Biochemist: The target is an MPN domain-containing protein from Pasteurellaceae, possibly just one domain of it: MMNALLSYEQQQKLEQAKMLYESVLQETAAIYPNDKSATMSDPCIPALMLKALIGFEEREVFATIFLDNQNREIKTEKLFFGTINESSVYVREIIKMALLCNAAAIIISHNHPSGMIKPSNADHMITRKISEACCLMDIRLLDHIIVSRQDFYSFVESGDLP

The starting minibinder is: GLSTAERLIARLEEVIEEYAEIGRDLIEILKREGSDNVTPEFIIGFMSHLDHLVFALLAAHPDLSREDRRAVARSAFRAVREKRRELHEDLQ

Computed backbone of the complex, before any changes:
Amino acid sequence: MMNALLSYEQQQKLEQAKMLYESVLQETAAIYPNDKSATMSDPCIPALMLKALIGFEEREVFATIFLDNQNREIKTEKLFFGTINESSVYVREIIKMALLCNAAAIIISHNHPSGMIKPSNADHMITRKISEACCLMDIRLLDHIIVSRQDFYSFVESGDLP
Amino acid sequence: GLSTAERLIARLEEVIEEYAEIGRDLIEILKREGSDNVTPEFIIGFMSHLDHLVFALLAAHPDLSREDRRAVARSAFRAVREKRRELHEDLQ
């Protein structure tokens, strides 16, 4: 949060915000010592993470959370950029990365810069294609989460996951 | 007594309010200094740290039910959105 190009008074305020942020994080560590390995099976948790990661992007960005057998995050990657559809989402790249990091499960996601979170027909098509590939490779597709700056849509929560 | 979800909602409302007050003070300082750097993008970036705090608090409570997590998350999204709107109004 500190930036040497800012005035002293601005830097003091940013430091105040940083101190509040850090005190809240320390508070959570005291209650539950947390290494960010909490389970991702509840769509609210990954939705918040994904909103922070890609929800403010002005172009469409496709990201994947790679998870272990306990649904804990191994890593998260932004994989594809620009209009997201069947021709811009490369299922082989998703599967390759899942295998390389030994993922047992994944959550896929992309943002809608417009703010409308309802999935398009293309969104349903890519979800089905990825689900089929995951099934063949014994990788669990846990959800597809569409995010915006304000909200999210979960395929699982909506009953739309294949 | 209050449930865990109700305690988290109350705590998050306190944190979001305090963080937004710091943001309001920062906007006032920037305006007073004649800065052109206070933009909607700056406010979005400043406020996005609250999403990470909500994530951290929810991650620290893995025993919460799905319904309770949804209630906490939706309350937090609403509160952050309202404070962001208020900060945008202060730009004007």

Structural biologist: Every structure and every effect on binding here comes from computation, not from experiment.

Biochemist: How is binding affected by R81D in the first trial?

Structural biologist: Positively, in the prediction. Arg81, on the binder's third helix, rests against target Gln150. Asp81 keeps that contact, adds a hydrogen bond to it and also meets target Arg149, a neighbour that probably suits an acid better than another arginine. Binder Arg84 meanwhile trades one like-charged target neighbour, Lys51, for another, Arg149. The R81D variant becomes the working design.

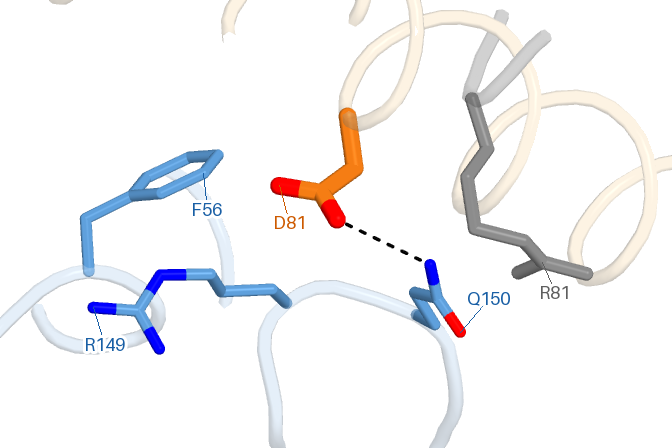
R81D with target Phe56, Arg149 and Gln150, showing the old side chain in gray, the new one in orange and target residues in blue. In every panel, a dashed line is a polar contact in that particular model; the description keeps to bonds found in a majority of the models.

Biochemist: Is it correct to say that a D81G variant outperforms the working design?

Structural biologist: No, it is predicted to underperform. Glycine loses the hydrogen bond to target Gln150 and only grazes that residue, Arg149 and Lys51. It also tends to destabilise helices. This suggests that aspartate contributes something of its own here, and Asp81 stays.

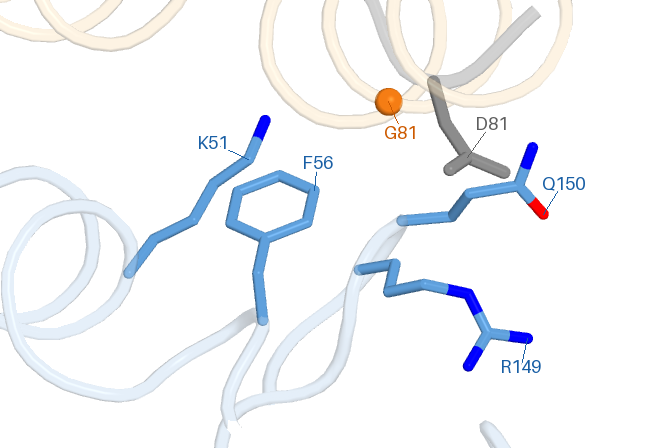
D81G with target Lys51, Phe56, Arg149 and Gln150.

Biochemist: Characterise the effect of E18L on binding.

Structural biologist: Very unfavourable: predicted binding suffers badly. Glu18, on the binder's first helix, lies against target Leu20, so leucine might seem a natural partner. Yet the variant cannot be placed on the target with any confidence, which leaves no reliable contacts to explain the drop. Glu18 is kept.

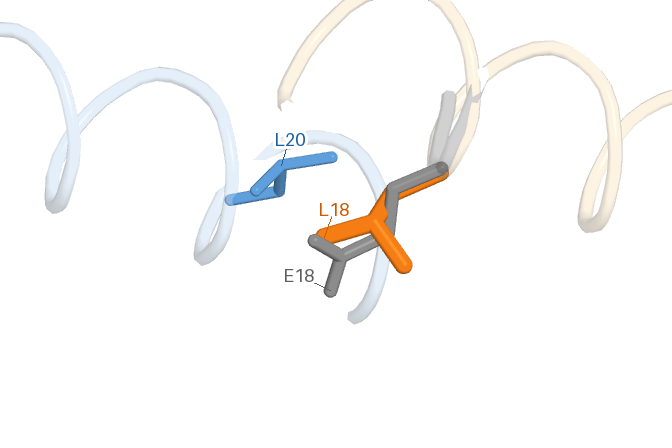
E18L with target Leu20, the variant laid onto the earlier design's pose.

Biochemist: Suppose R11Q were present. Would this become a poorer binder?

Structural biologist: No, it is expected to be about as good as before. Arg11 on the binder's first helix forms a salt bridge with target Glu27, which glutamine hardly reaches, and binder Phe46 also loses touch with target Leu14. The bridge seems to be worth little, as is common for charge pairs that compete with water. The substitution is not carried forward.

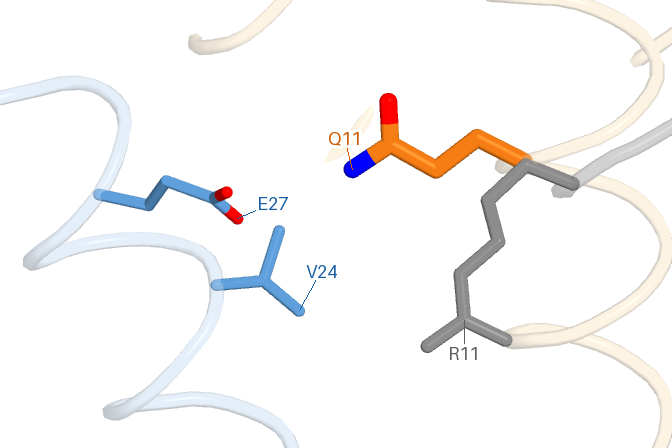
R11Q with target Val24 and Glu27.

Biochemist: Explain what D51Q does to binding.

Structural biologist: It impairs modelled binding. The binder's Asp51, on its second helix, makes a salt bridge with the target's Lys51. Glutamine still lies against that lysine and touches target Ala52, but has no charge to offer. Binder Phe46 again leaves target Leu14, but that passes without penalty in the previous trial, so the lost bridge is the likelier cause. Asp51 stays.

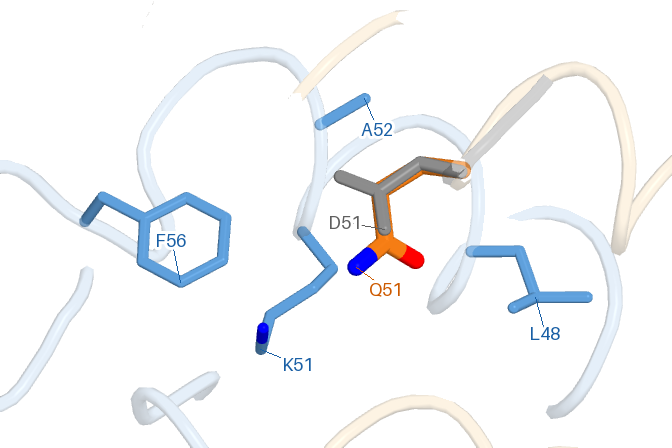
D51Q with target Leu48, Lys51, Ala52 and Phe56.

Biochemist: Does R84V push the affinity up or down?

Structural biologist: Up, and by a large predicted margin. Arg84 on the binder's third helix touches target Phe56 but holds its positive charge near target Arg149. Valine keeps the contact with the ring without the charge, and binder Asp81 now forms a salt bridge with Arg149. Less repulsion and better pairing plausibly explain the gain, even though binder Arg85 now sits near that same arginine. Elsewhere, binder Phe55 picks up target Ala38 and binder Phe46 loses target Leu14. R84V joins the working design.

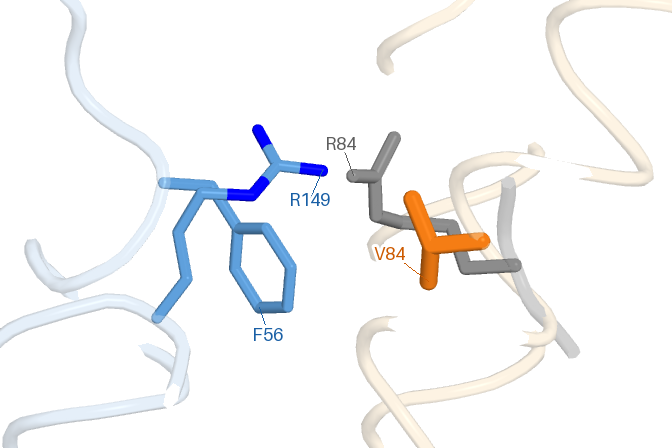
R84V with target Phe56 and Arg149.

Biochemist: How is binding affected by F77N?

Structural biologist: Negatively, and the computed loss is large. Phe77 on the binder's third helix nestles among target Ala47, Leu48, Lys51, Gln150, Asp151 and Phe152. Asparagine retains only Lys51, to which it hydrogen-bonds. Binder Ala73 also shifts from target Cys44 to Leu48, and binder Phe55 leaves target Ala38. A small polar group apparently cannot replace a ring that fills this partly hydrophobic pocket, so Phe77 remains.

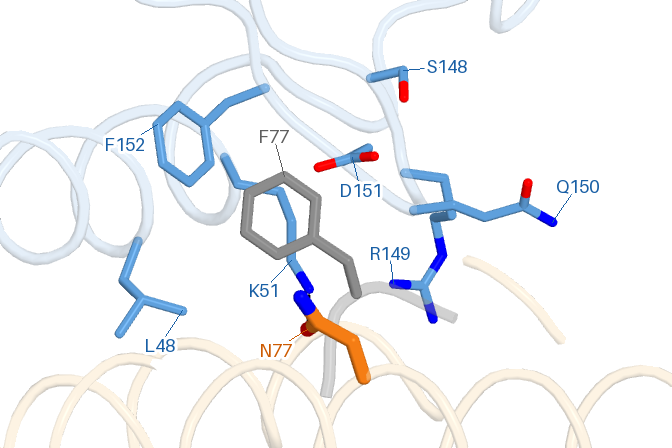
F77N with target Leu48, Lys51, Ser148, Arg149, Gln150, Asp151 and Phe152.

Biochemist: Does the L53E variant outperform the working design?

Structural biologist: No, it underperforms in the prediction. Leu53 on the binder's second helix sits against Tyr21, Val24 and Leu25, a hydrophobic face of a target helix. Glutamate finds no lasting contact with the target, presumably because burying its charge there is costly. Other contacts lapse too, including that of binder Leu26 with target Leu14. Leu53 is kept.

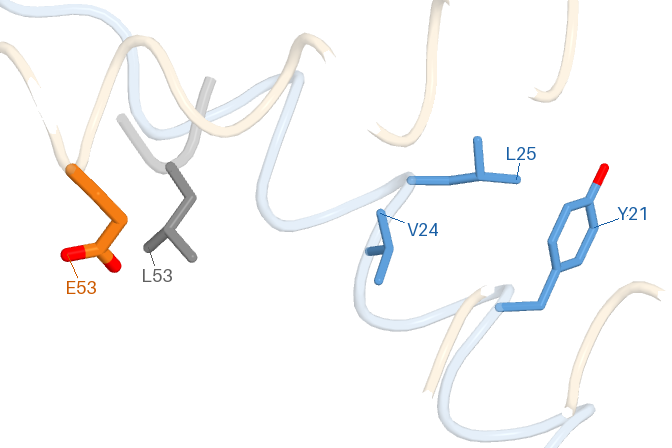
L53E with target Tyr21, Val24 and Leu25.

Biochemist: What is the effect of D25L?

Structural biologist: Unfavourable: modelled binding suffers. Asp25 on the binder's first helix forms a salt bridge with target Lys13, whereas leucine meets target Gln10 instead. The helix appears to shift: binder Ile22 and Ile29 gain target Leu14 and Leu6 respectively, while binder Val15 loses target Val24 and binder Tyr19 loses target Ala17 and Leu20. The charge pair may help hold this helix in register, and Asp25 stays.

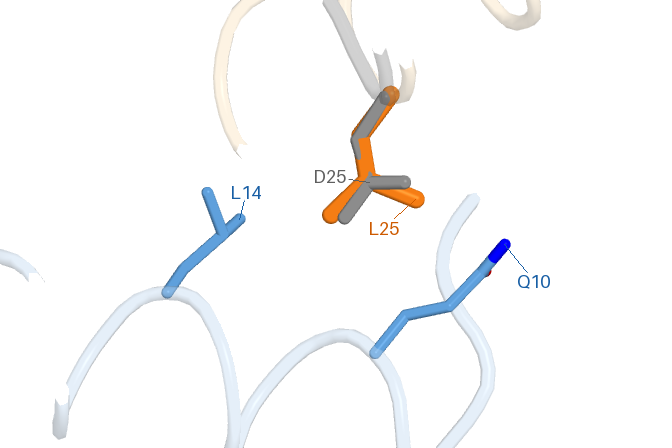
D25L with target Gln10 and Leu14, the old binder laid onto the new pose.

Biochemist: Suppose the next trial brings in I44M. Would binding be poorer?

Structural biologist: Yes, it is predicted to be poorer. Both side chains reach from the binder's second helix to target Phe56, and binder Phe46 even regains target Leu14, so the contacts don't explain the result. Methionine's more flexible chain may cost more to hold still, but that is conjecture. Ile44 remains.

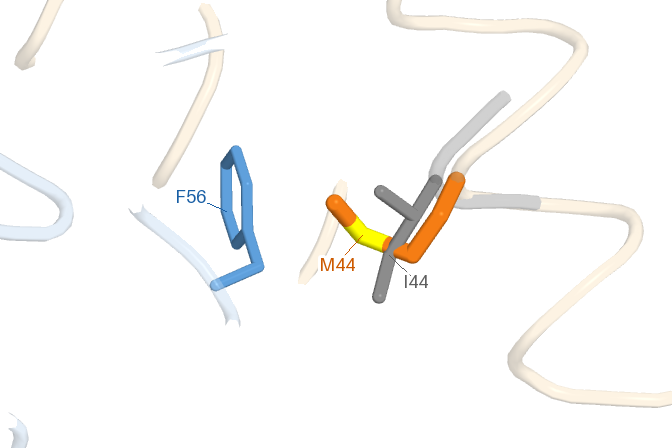
I44M with target Phe56.

Biochemist: Explain what F55A does to binding.

Structural biologist: It enhances computed binding. Phe55 on the binder's second helix contacts target Ala38 and Ile45, while alanine sits against Ile45 and Leu48. With the ring gone, binder His52 meets target Met49 and Ala52, and binder Phe46 recovers target Leu14. My inference is that the smaller side chain lets this helix settle more snugly against the target. F55A goes into the working design.

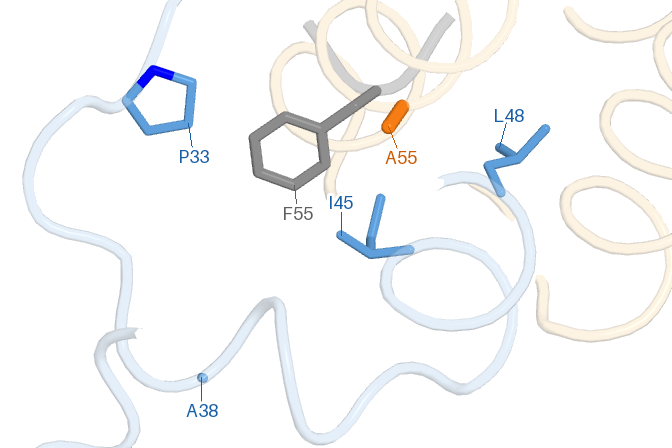
F55A with target Pro33, Ala38, Ile45 and Leu48.

Biochemist: In your opinion, does A56R move the affinity up or down?

Structural biologist: Neither direction, it seems from the prediction. Ala56 on the binder's second helix only brushes target Leu25, and arginine makes fuller contact with it. The new charge gains no salt bridge, though, and ordering a long side chain may offset the extra packing. The working design keeps Ala56.

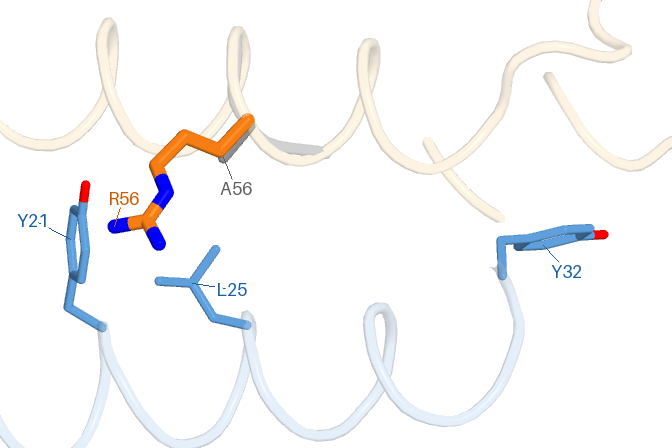
A56R with target Tyr21, Leu25 and Tyr32.

Biochemist: How is binding affected by A59G?

Structural biologist: It isn't, really, as modelled. Ala59, late in the binder's second helix, skims target Pro33, Thr39 and Ile45, and glycine keeps just a faint contact with Ile45. The methyl group seems to contribute little at the interface, but removing it gains nothing, so Ala59 stays.

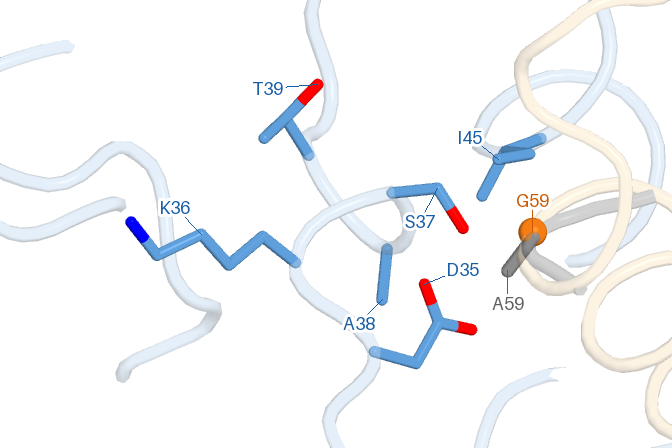
A59G with target Asp35, Lys36, Ser37, Ala38, Thr39 and Ile45.

Biochemist: Is it fair to say that the L26F variant outperforms the working design?

Structural biologist: No, predicted performance is on par. From the binder's first helix, leucine and phenylalanine both lie against target Gln10, Lys13 and Leu14, although binder Phe46 loses Leu14 in the variant. The site apparently accommodates a ring without rewarding it. Leu26 is retained.

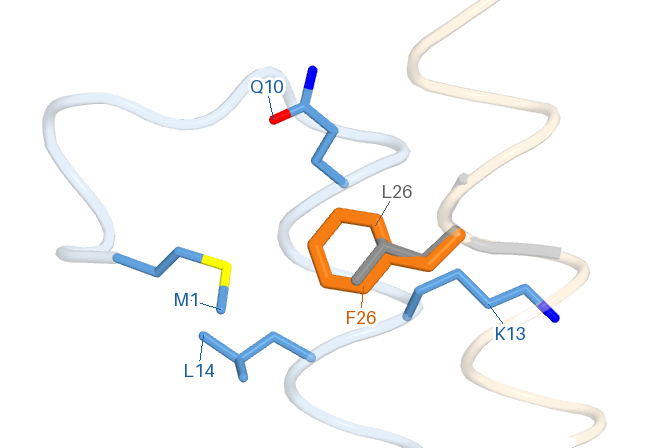
L26F with target Met1, Gln10, Lys13 and Leu14.

Biochemist: Characterise the effect of I44L.

Structural biologist: Neutral: computed binding is essentially unaltered. Leucine touches target Phe56 as isoleucine does, and binder His49 gains a contact with target Tyr21. Set beside the methionine trial, this suggests that either branched side chain serves here, while the unbranched one does less well. Ile44 stays.

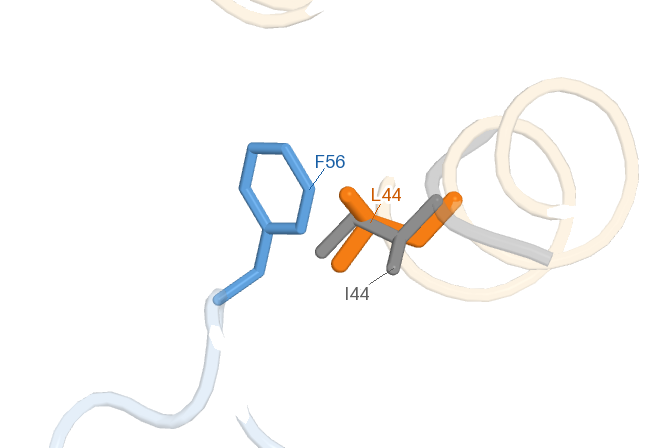
I44L with target Phe56.

Biochemist: With R74I present, would this become a poorer binder?

Structural biologist: No, it is modelled as about equally good. Arg74 on the binder's third helix forms a salt bridge with target Asp151 in the working design. Isoleucine gives up the bridge but still touches that aspartate and adds target Phe152, so hydrophobic contact may make up for the lost charge pair. The substitution is not adopted.

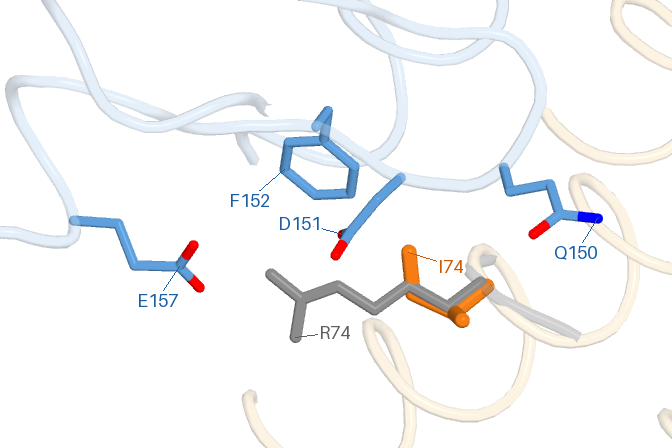
R74I with target Gln150, Asp151, Phe152 and Glu157.

Biochemist: What does H52F do to binding?

Structural biologist: It leaves predicted binding much the same. His52 on the binder's second helix lies over target Met49 and Ala52, and phenylalanine covers the same residues. Either ring seems adequate, with no evident benefit from the more hydrophobic one. His52 is kept.

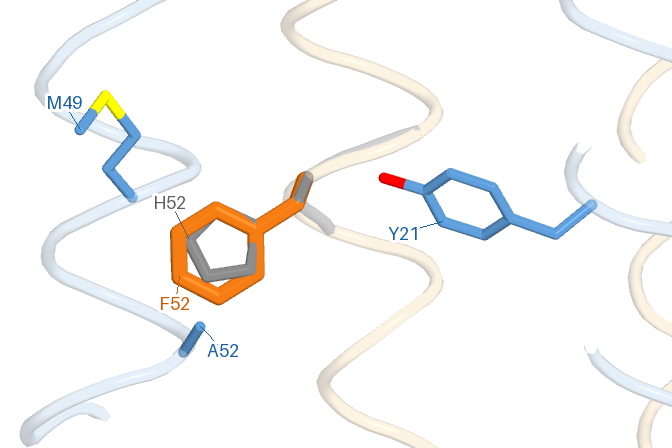
H52F with target Tyr21, Met49 and Ala52.

Biochemist: Would you expect P62S to push the affinity up or down?

Structural biologist: Neither way, going by the prediction. Pro62, in the loop after the binder's second helix, has no consistent contact with the target. Serine hydrogen-bonds to target Asp35, and binder Leu57 picks up target Leu25. A hydrogen bond at the rim probably does little more than replace one to water. Pro62 remains.

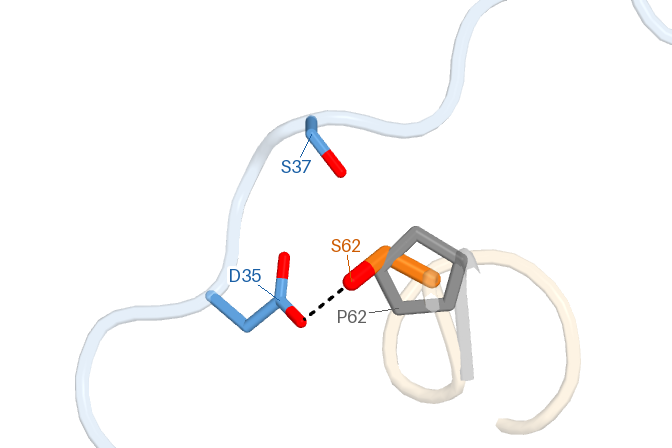
P62S with target Asp35 and Ser37.

Biochemist: Which design comes out best overall?

Structural biologist: The one carrying R81D, R84V and F55A. It is predicted to bind far better than the start, and its interface is modelled with confidence. Its sequence is: GLSTAERLIARLEEVIEEYAEIGRDLIEILKREGSDNVTPEFIIGFMSHLDHLVAALLAAHPDLSREDRRAVARSAFRAVDEKVRELHEDLQ

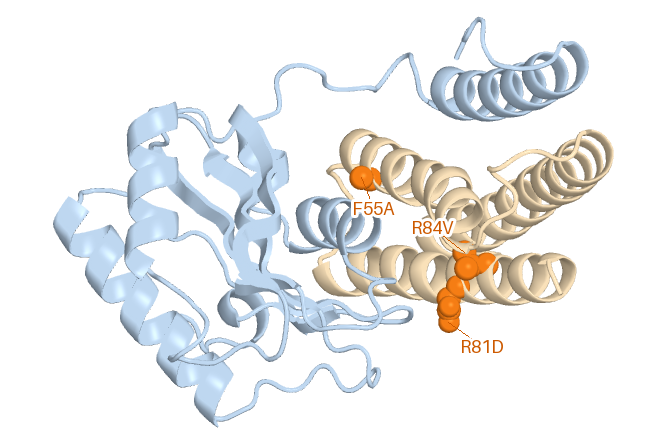
The whole final complex, with the target in pale blue, the binder in pale orange and the side chains changed by F55A, R81D and R84V as orange spheres.

Biochemist: So what does this target want from a binder?

Structural biologist: The predictions favour hydrophobic anchors of a suitable size. Binder Phe77 supplies a large ring for the pocket around target Leu48, Lys51 and Phe152, and binder Leu53 covers target Tyr21, Val24 and Leu25. Target Phe56 is well served by branched aliphatic side chains, isoleucine or leucine at binder position 44 and valine at 84. At binder position 55, however, a small alanine is favoured over a ring.

Around those anchors, they favour acids facing the target's basic residues: binder Asp25 with target Lys13, binder Asp51 with target Lys51, and binder Asp81 with target Arg149 and its neighbour Gln150. Binder Glu18 is also worth keeping, though the reason is unclear.

They argue against arginine at binder positions 81 and 84, polar replacements for the anchors, uncharged replacements for those acids, and methionine at 44. Binder positions 11, 26, 52, 56, 59, 62 and 74 tolerate the substitutions tried, and an extra contact at such a position does not by itself promise stronger predicted binding.